# Shaping a nanobody against a Deinococcus TfoX domain

Our starting design is a nanobody of 120 residues, and the model cannot say with confidence how it sits on its target, a TfoX C-terminal domain-containing protein from Deinococcus. Every structure and binding outcome here is computed, and none is measured.

Target sequence, possibly one domain of the protein: MSVPDSASVALLLNLGDKSARMLSSVGIHTVGELRAVGPVEAYQRLQVMGERPSLTLLWAMVAGLRGEHWNTLGHKEKLSLQRQLTTE

Starting nanobody: QVKLQQSGGGLVQPGGSLRLSCAASESIRRSAFMGWYRQAPGNQRELVATILGRGLILYADSVKGRFTISRDNAKNTVYLQMNNLEPGDTAVYYCNLKILDEGGGTEDYWGQGTQVTVSS

Computed backbone of the complex, before any changes:
């Protein structure tokens, strides 16, 4: 909601210290950096670094940037996000 | 069973250039990441550059602006152009292929390794 872009990603709704440490390993420290990279690319960076991120983390980042809890994402949107992870 | 065959590498003076190649033994029909990692003596293997989905590229900070990764899908080959090489770039360079599965995981394949030595 009112989390500024300069804030640590740990302060974003749905994220915490564990998520922030993983994102830090791929150069993402602030909410603004996460917004600029985007949740799909951030997730793929974690996969490349061997972190094995859960799909719940992907939902958490997408919804968190909107100020919404991750469980509000609909089935169609989840499918769209998953397609972005696995194709061209 | 996918195999990765690397070529290139060698000894070069500081400021020099090298180009590494890595060819996959077969066409990859699933979504996959191809990239390069390196390991210097006494250090852990680290990411150098990788091509993510939809052609997005990630570089390690230490090589940005000096190294360029590219891919030829018709040849199932990834390249690493290394310019302005420094002694700190000395390492064994490994090609990596990560094949994505439907559950969000990856299956990793590694090339045999290619020595790059930057020495005056």
């Amino acid at each position: 909601m009112s989390v500024p872009d300069s804030a640590s990603v740990a302060l974003l709704l749905n994220l915490g210290d564990k998520s922030a440490r993983m994102l830090s390993s791929v150069g993402i420290h602030t909410v603004g950096e996460l917004r600029a990279v985007g949740p799909v690319e951030a997730y793929q960076r974690l996969q490349v670094m061997g972190e094995r991120p859960s799909l719940t983390l992907l939902w958490a980042m997408v919804a968190g940037l909107r100020g919404e809890h991750w469980n509000t994402l609909g089935h169609k949107e989840k499918l769209s996000l998953q397609r972005q992870l696995t194709t061209e | 069973q996918v195999k990765l065959q690397q070529s290139g590498g060698g000894l070069v003076q500081p400021g020099g250039s090298l180009r590494l190649s890595c060819a996959a033994s077969e066409s990859i029909r699933r979504s996959a990441f191809m990239g390069w990692y390196r390991q210097a003596p006494g250090n852990q293997r680290e990411l150098v550059a990788t091509i993510l989905g939809r052609g997005l590229i990630l570089y390690a900070d230490s090589v940005k602006g000096r190294f360029t990764i590219s891919r030829d899908n018709a040849k199932n080959t990834v390249y690493l152009q290394m310019n302005n090489l420094e002694p700190g770039d000395t390492a064994v360079y490994y090609c990596n292929l990560k094949i994505l599965d439907e559950g969000g995981g990856t299956e990793d394949y590694w090339g045999q390794g290619t020595q790059v030595t930057v020495s005056s």

Numbering runs sequentially along each chain and follows no antibody scheme.

## S31Y

Is S31Y better, worse or the same for binding? About the same, the model predicts. A small serine in the binder's first variable loop, CDR1, becomes a large aromatic tyrosine, yet the binder's placement stays uncertain. We keep the starting design.

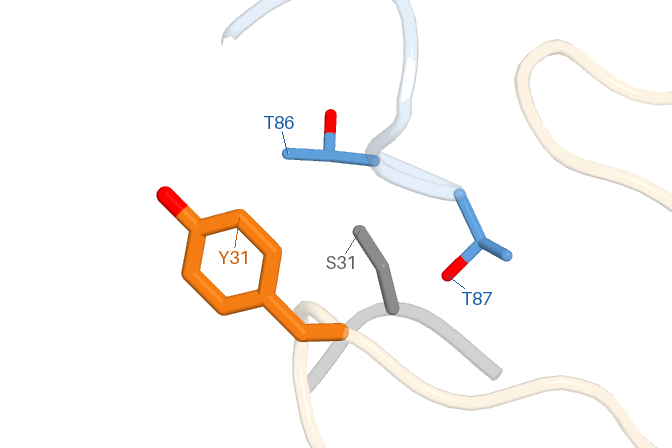
S31Y near target T86 and T87, with the old side chain gray, the new one orange and target residues blue. These views use one predicted model apiece and draw its polar contacts as dashes; the text follows the consensus of the predictions, so the two can differ.

## T50R/R54N

Does T50R/R54N do anything to binding? Yes, it is predicted to weaken it. The binder's CDR2 gains a long, positive side chain at 50 and loses one at 54. With two replacements and no reliable pose, we cannot blame either, and both are dropped.

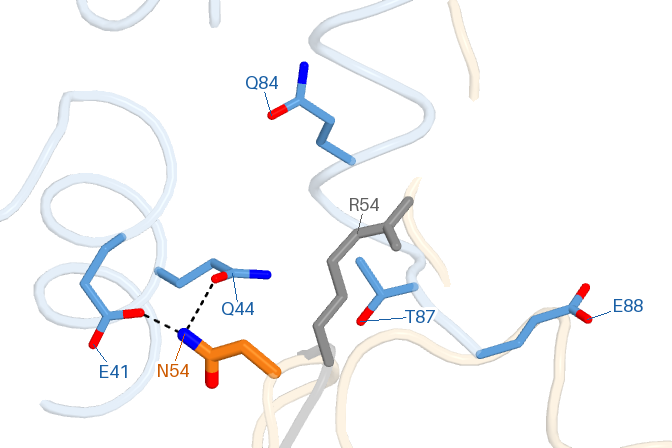
R54N with target E41, Q44, Q84, T87 and E88.

## E107Q

Does E107Q improve the fit at the interface? No, predicted binding is essentially unchanged. The binder's CDR3 loses a negative charge, but the new glutamine makes no consistent contact with the target, which may be why it matters so little. E107 stays.

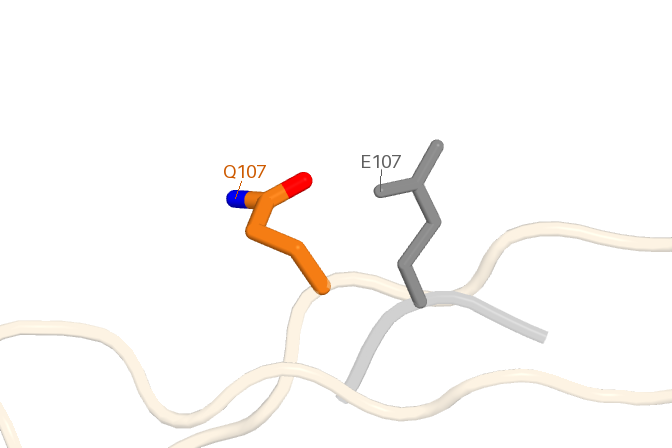
E107Q, with no target residue near enough to draw.

## F33M

With F33M, would the binder hold the target more firmly? No, less firmly, by the model's estimate. A rigid ring in CDR1 becomes a flexible chain of similarly oily character. Neither version docks convincingly, so contacts cannot explain the loss, and we keep phenylalanine.

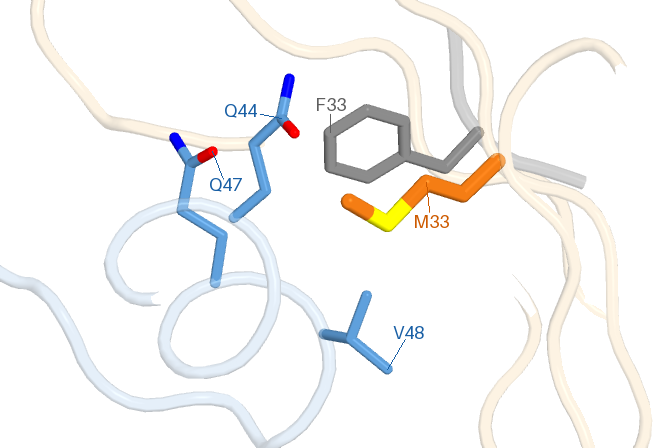
F33M with target Q44, Q47 and V48.

## G104T

Would G104T be preferred over the best design so far? No, the starting design is predicted to bind better, and it stays. Threonine puts a branched side chain where the binder's CDR3 has a flexible glycine. That might crowd or constrain the loop, though we have no trustworthy pose to check.

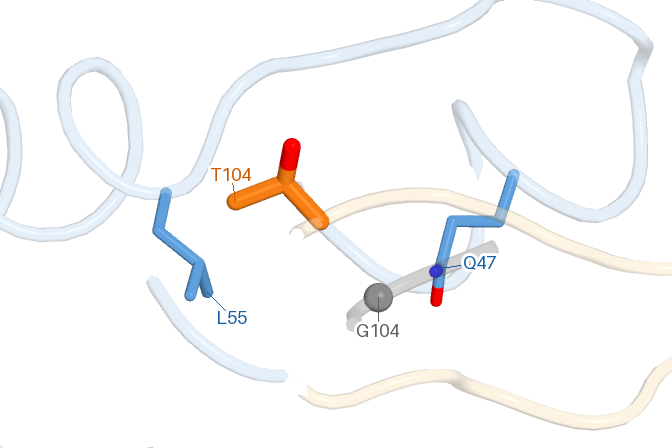
G104T with target Q47 and L55.

## F33E

How does F33E stack up against the best design so far? Behind it in predicted binding, so it is dropped. The binder's ring gives way to a negative charge, and the pose remains unsettled. Taken with methionine, this hints that the ring is useful.

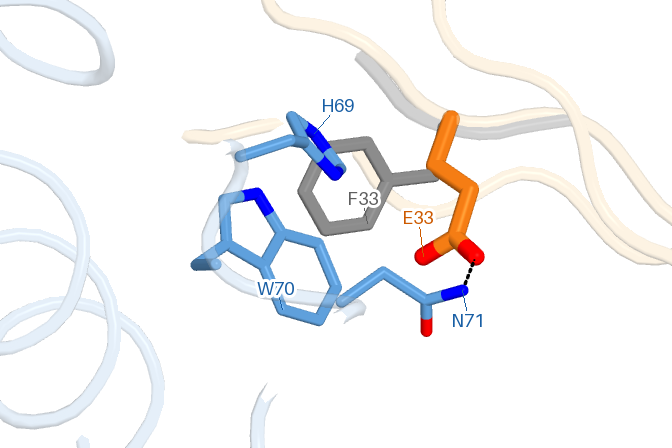
F33E with target H69, W70 and N71, the old binder laid onto the new pose.

## L52H/L58Y

Is L52H/L58Y better, worse or the same? Worse, in the prediction. Two oily leucines in the binder's CDR2 become more polar rings. There are no dependable contacts to tell us which replacement costs more, and both leucines stay.

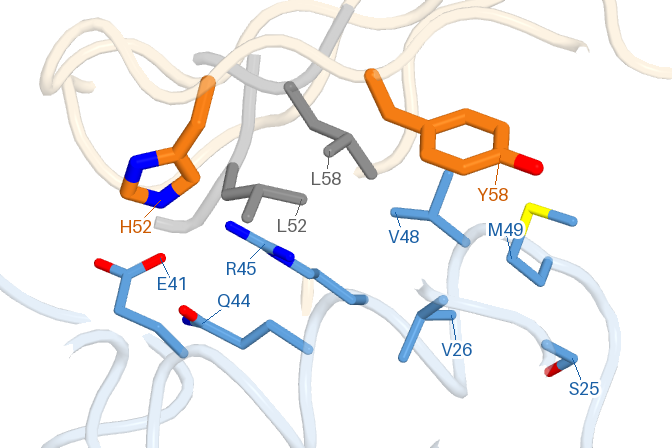
L52H/L58Y with nearby target residues, including E41, Q44, R45, V48 and M49.

## F33L

Does F33L affect binding at all? Yes, modelled binding weakens, and we discard it. Leucine keeps binder position 33 hydrophobic but lacks a flat aromatic face. The placement is still in doubt, so we can only infer that oiliness alone is not enough.

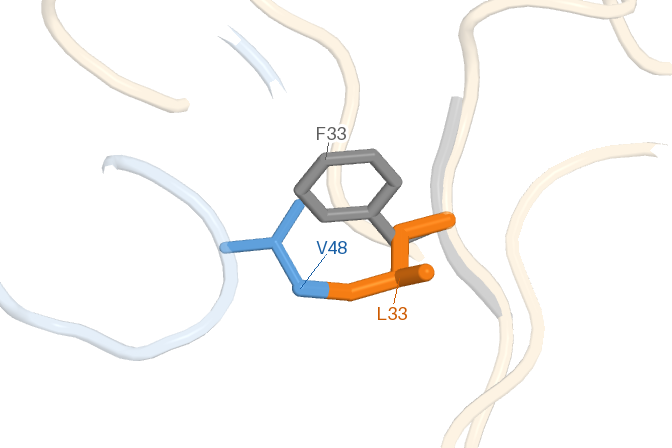
F33L with target V48, the old binder laid onto the new pose.

## G53H/R54L

Does G53H/R54L make the two surfaces more complementary? No, computed binding stays about level. The binder's CDR2 gains a histidine ring and trades a positive charge for a hydrophobic side chain, without finding a clear pose. The effects could be small or could cancel, and the starting design stands.

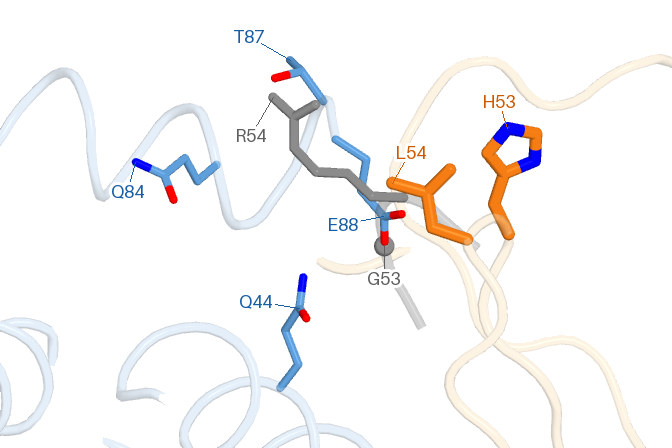
G53H/R54L with target Q44, Q84, T87 and E88.

## F33Y

Would F33Y give the binder a firmer hold? Yes, a firmer one is predicted, and this becomes the best design so far. Where phenylalanine leaves the placement uncertain, we now have a pose to read, with binder Y33 resting against V48 on a target helix.

Tyrosine keeps the ring that methionine, glutamate and leucine lack, and adds a hydroxyl. That combination plausibly suits a hydrophobic valine whose neighbours on the helix include the polar Q44 and Q47.

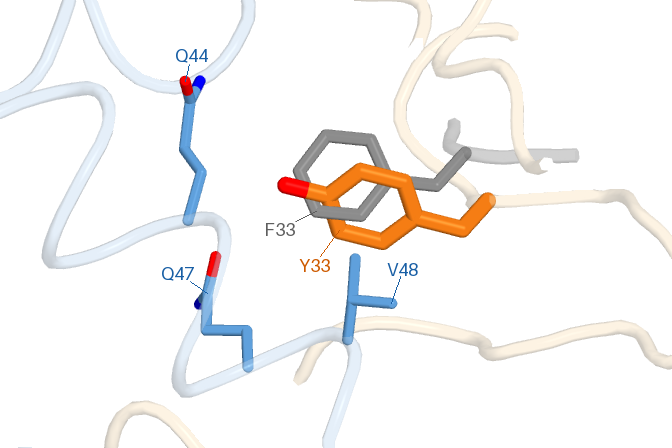
F33Y with target Q44, Q47 and V48.

## S31P/G104A

Would S31P/G104A be preferred for engaging the target? Yes, it is expected to bind better, and both replacements are carried forward. Binder P31 lies against target T86, as serine does before it. In CDR3, G104 only grazes target Y43, Q47, R52 and P53, whereas A104 makes a backbone hydrogen bond to Q47.

The binder's CDR2 contacts change too. L52 gains a backbone hydrogen bond to target Q44 and settles against Q44 and V48, while binder L56 leaves Q44. Proline and alanine both narrow the backbone's options, which may steady the loops, but neither is tested alone.

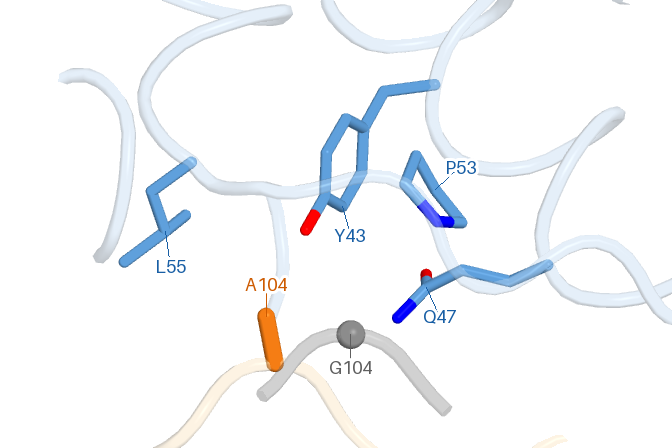
G104A with target Y43, Q47, P53 and L55.

## L58F

How does L58F compare with the best design so far? Far behind it, the model says. Binder L58 leans on target R45, and with phenylalanine the whole pose becomes uncertain. Leucine probably fits the arginine's hydrocarbon stem where a larger ring cannot, which would also agree with the L52H/L58Y result. We keep leucine.

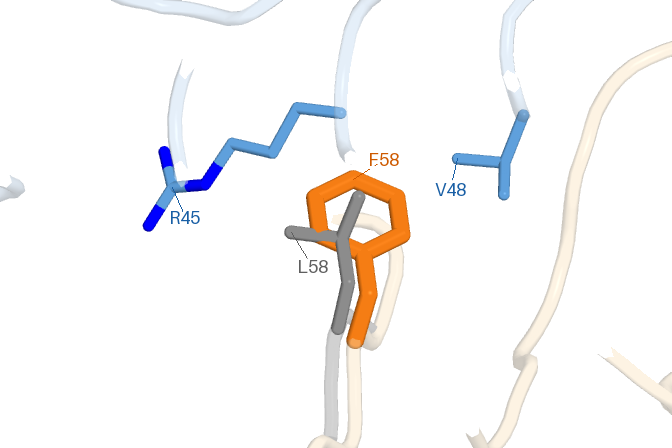
L58F laid onto the earlier design's pose, with target R45 and V48.

## L100E

Is L100E better, worse or the same? Far worse in predicted binding, so it is dropped. L100, in the binder's CDR3, only brushes target Q47 and L85, yet glutamate leaves no dependable pose. Such light contacts hardly explain the size of the loss, though a charge partly shielded from water could be costly.

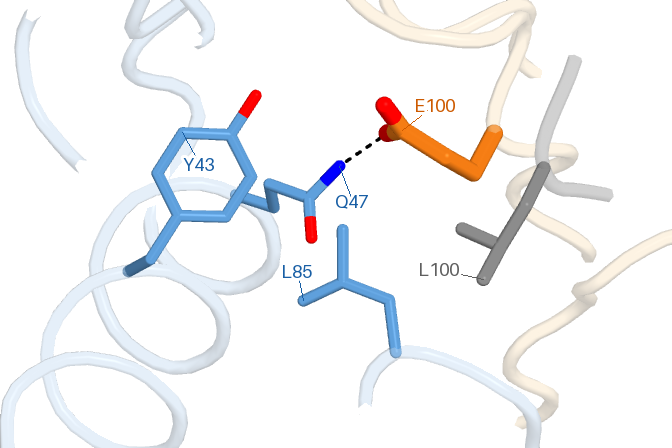
L100E with target Y43, Q47 and L85.

## M34R

Does M34R do anything to binding? Yes, it is predicted to strengthen it, and we carry it forward. M34, in the binder's CDR1, has no lasting target contact, while R34 forms a salt bridge with E88, the last residue of the target chain. Arginine's reach and positive charge probably account for the gain. This position usually faces a nanobody's core, however, so folding would be worth checking.

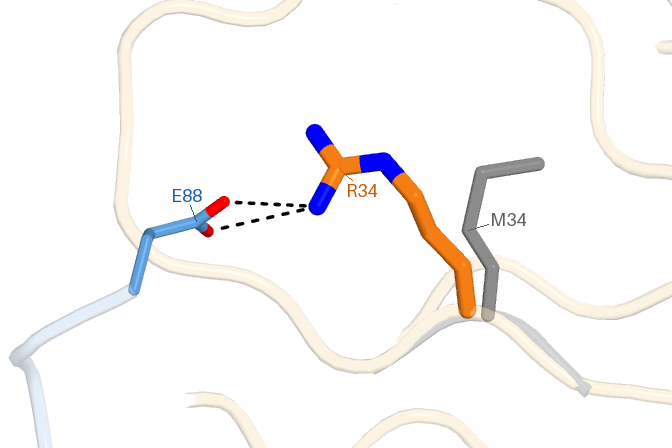
M34R with target E88.

## G55F

Does G55F improve complementarity? No, predicted binding worsens sharply, and glycine stays. Binder G55, in CDR2, just skims target E88. Phenylalanine presses against it, and binder L56 regains target Q44.

The price is the binder's R34 salt bridge and A32 backbone hydrogen bond to E88, along with its L52 backbone hydrogen bond to Q44. The ring seems to displace polar bonds worth more than the packing it adds.

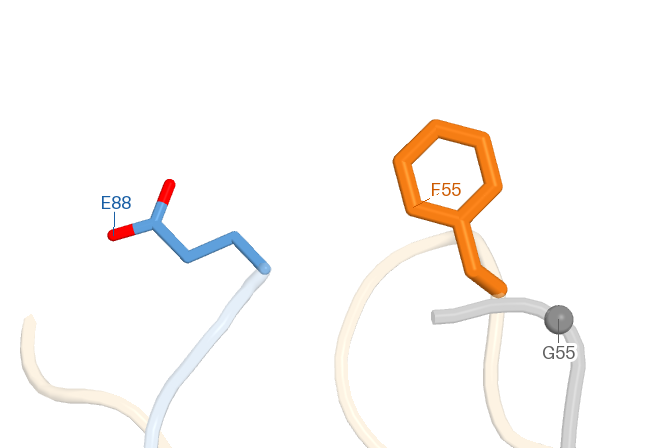
G55F with target E88.

## Y33R

With Y33R, would the binder grip more firmly? No, far less firmly in the model, so we keep tyrosine. Binder Y33 nestles against target Q44, Q47 and V48 and hydrogen bonds to Q47, whereas the arginine variant cannot be placed reliably. Arginine can donate hydrogen bonds but has no aromatic ring, like every other losing replacement at this position.

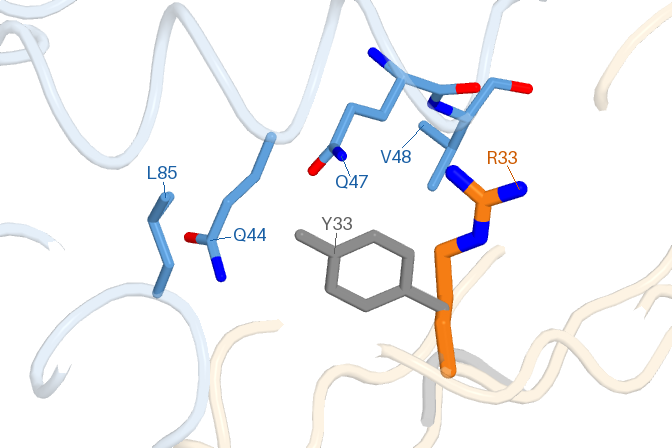
Y33R laid onto the earlier design's pose, with target Q44, Q47, V48 and L85.

## G53T

Would G53T be preferred over the best design so far? No, neither is predicted to bind better, and glycine stays. Binder G53 lightly touches target T87 and E88, while threonine hydrogen bonds to Q44 and to the backbone of T87.

In exchange, binder R34 loses its salt bridge with target E88, binder R54 its backbone-to-backbone hydrogen bond with E88, and binder L52 its backbone hydrogen bond to Q44. The gains and losses appear to cancel.

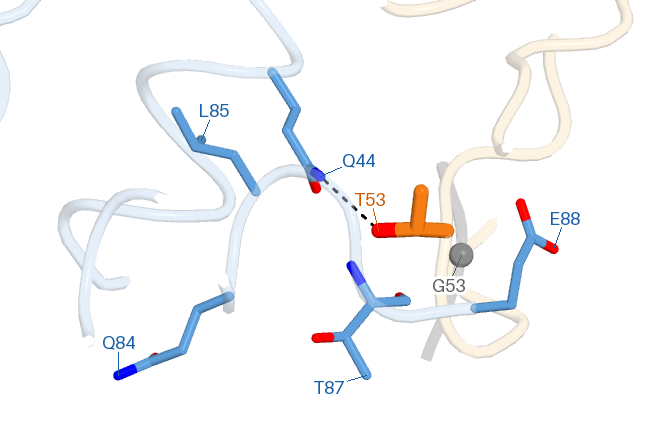
G53T with target Q44, Q84, L85, T87 and E88.

## S31P/F33Y/M34R/G104A

The best design overall carries S31P/F33Y/M34R/G104A. It is predicted to bind far better than the start, and its interface is modelled with confidence.

Final nanobody: QVKLQQSGGGLVQPGGSLRLSCAASESIRRPAYRGWYRQAPGNQRELVATILGRGLILYADSVKGRFTISRDNAKNTVYLQMNNLEPGDTAVYYCNLKILDEGAGTEDYWGQGTQVTVSS

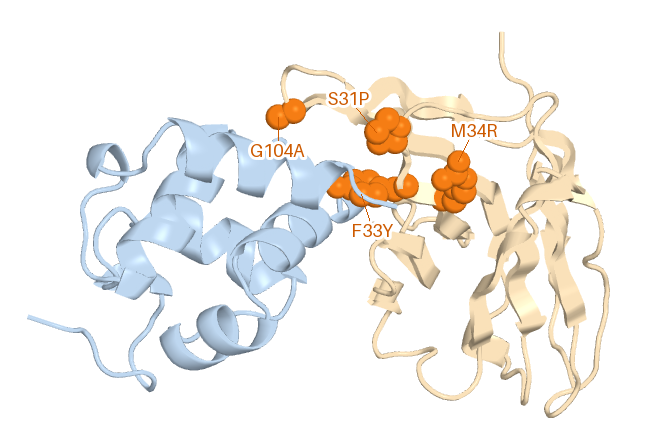
The whole final complex, with the target pale blue, the binder pale orange and the side chains that differ from the start as orange spheres.

So what does this target want from a binder? On the target helix bearing Q44, Q47 and V48, the predictions favor an aromatic ring with a polar tip, supplied by binder Y33. Binder T50, L52 and K98 also gather around V48, and framework Y37 hydrogen bonds to its backbone. Binder leucines 47, 56 and 58 cover target M49, E41 and R45 respectively.

At the target's tail, the predictions favor positive charge and accessible backbone. Target E88 forms salt bridges with binder R34 and R71, and hydrogen bonds with the backbones of binder A32 and R54. Binder P31 and L100 rest on target T86, while the small A104 meets target Q47 and L55. P31 and A104 are supported only as a pair.

The predictions argue against losing the binder's ring at 33, adding a bulky ring at 55 or 58, or placing a negative charge at 100, and threonine at 104 fares poorly in the starting design. Above all, they favor new contacts that leave the existing bonds to target Q44 and E88 intact.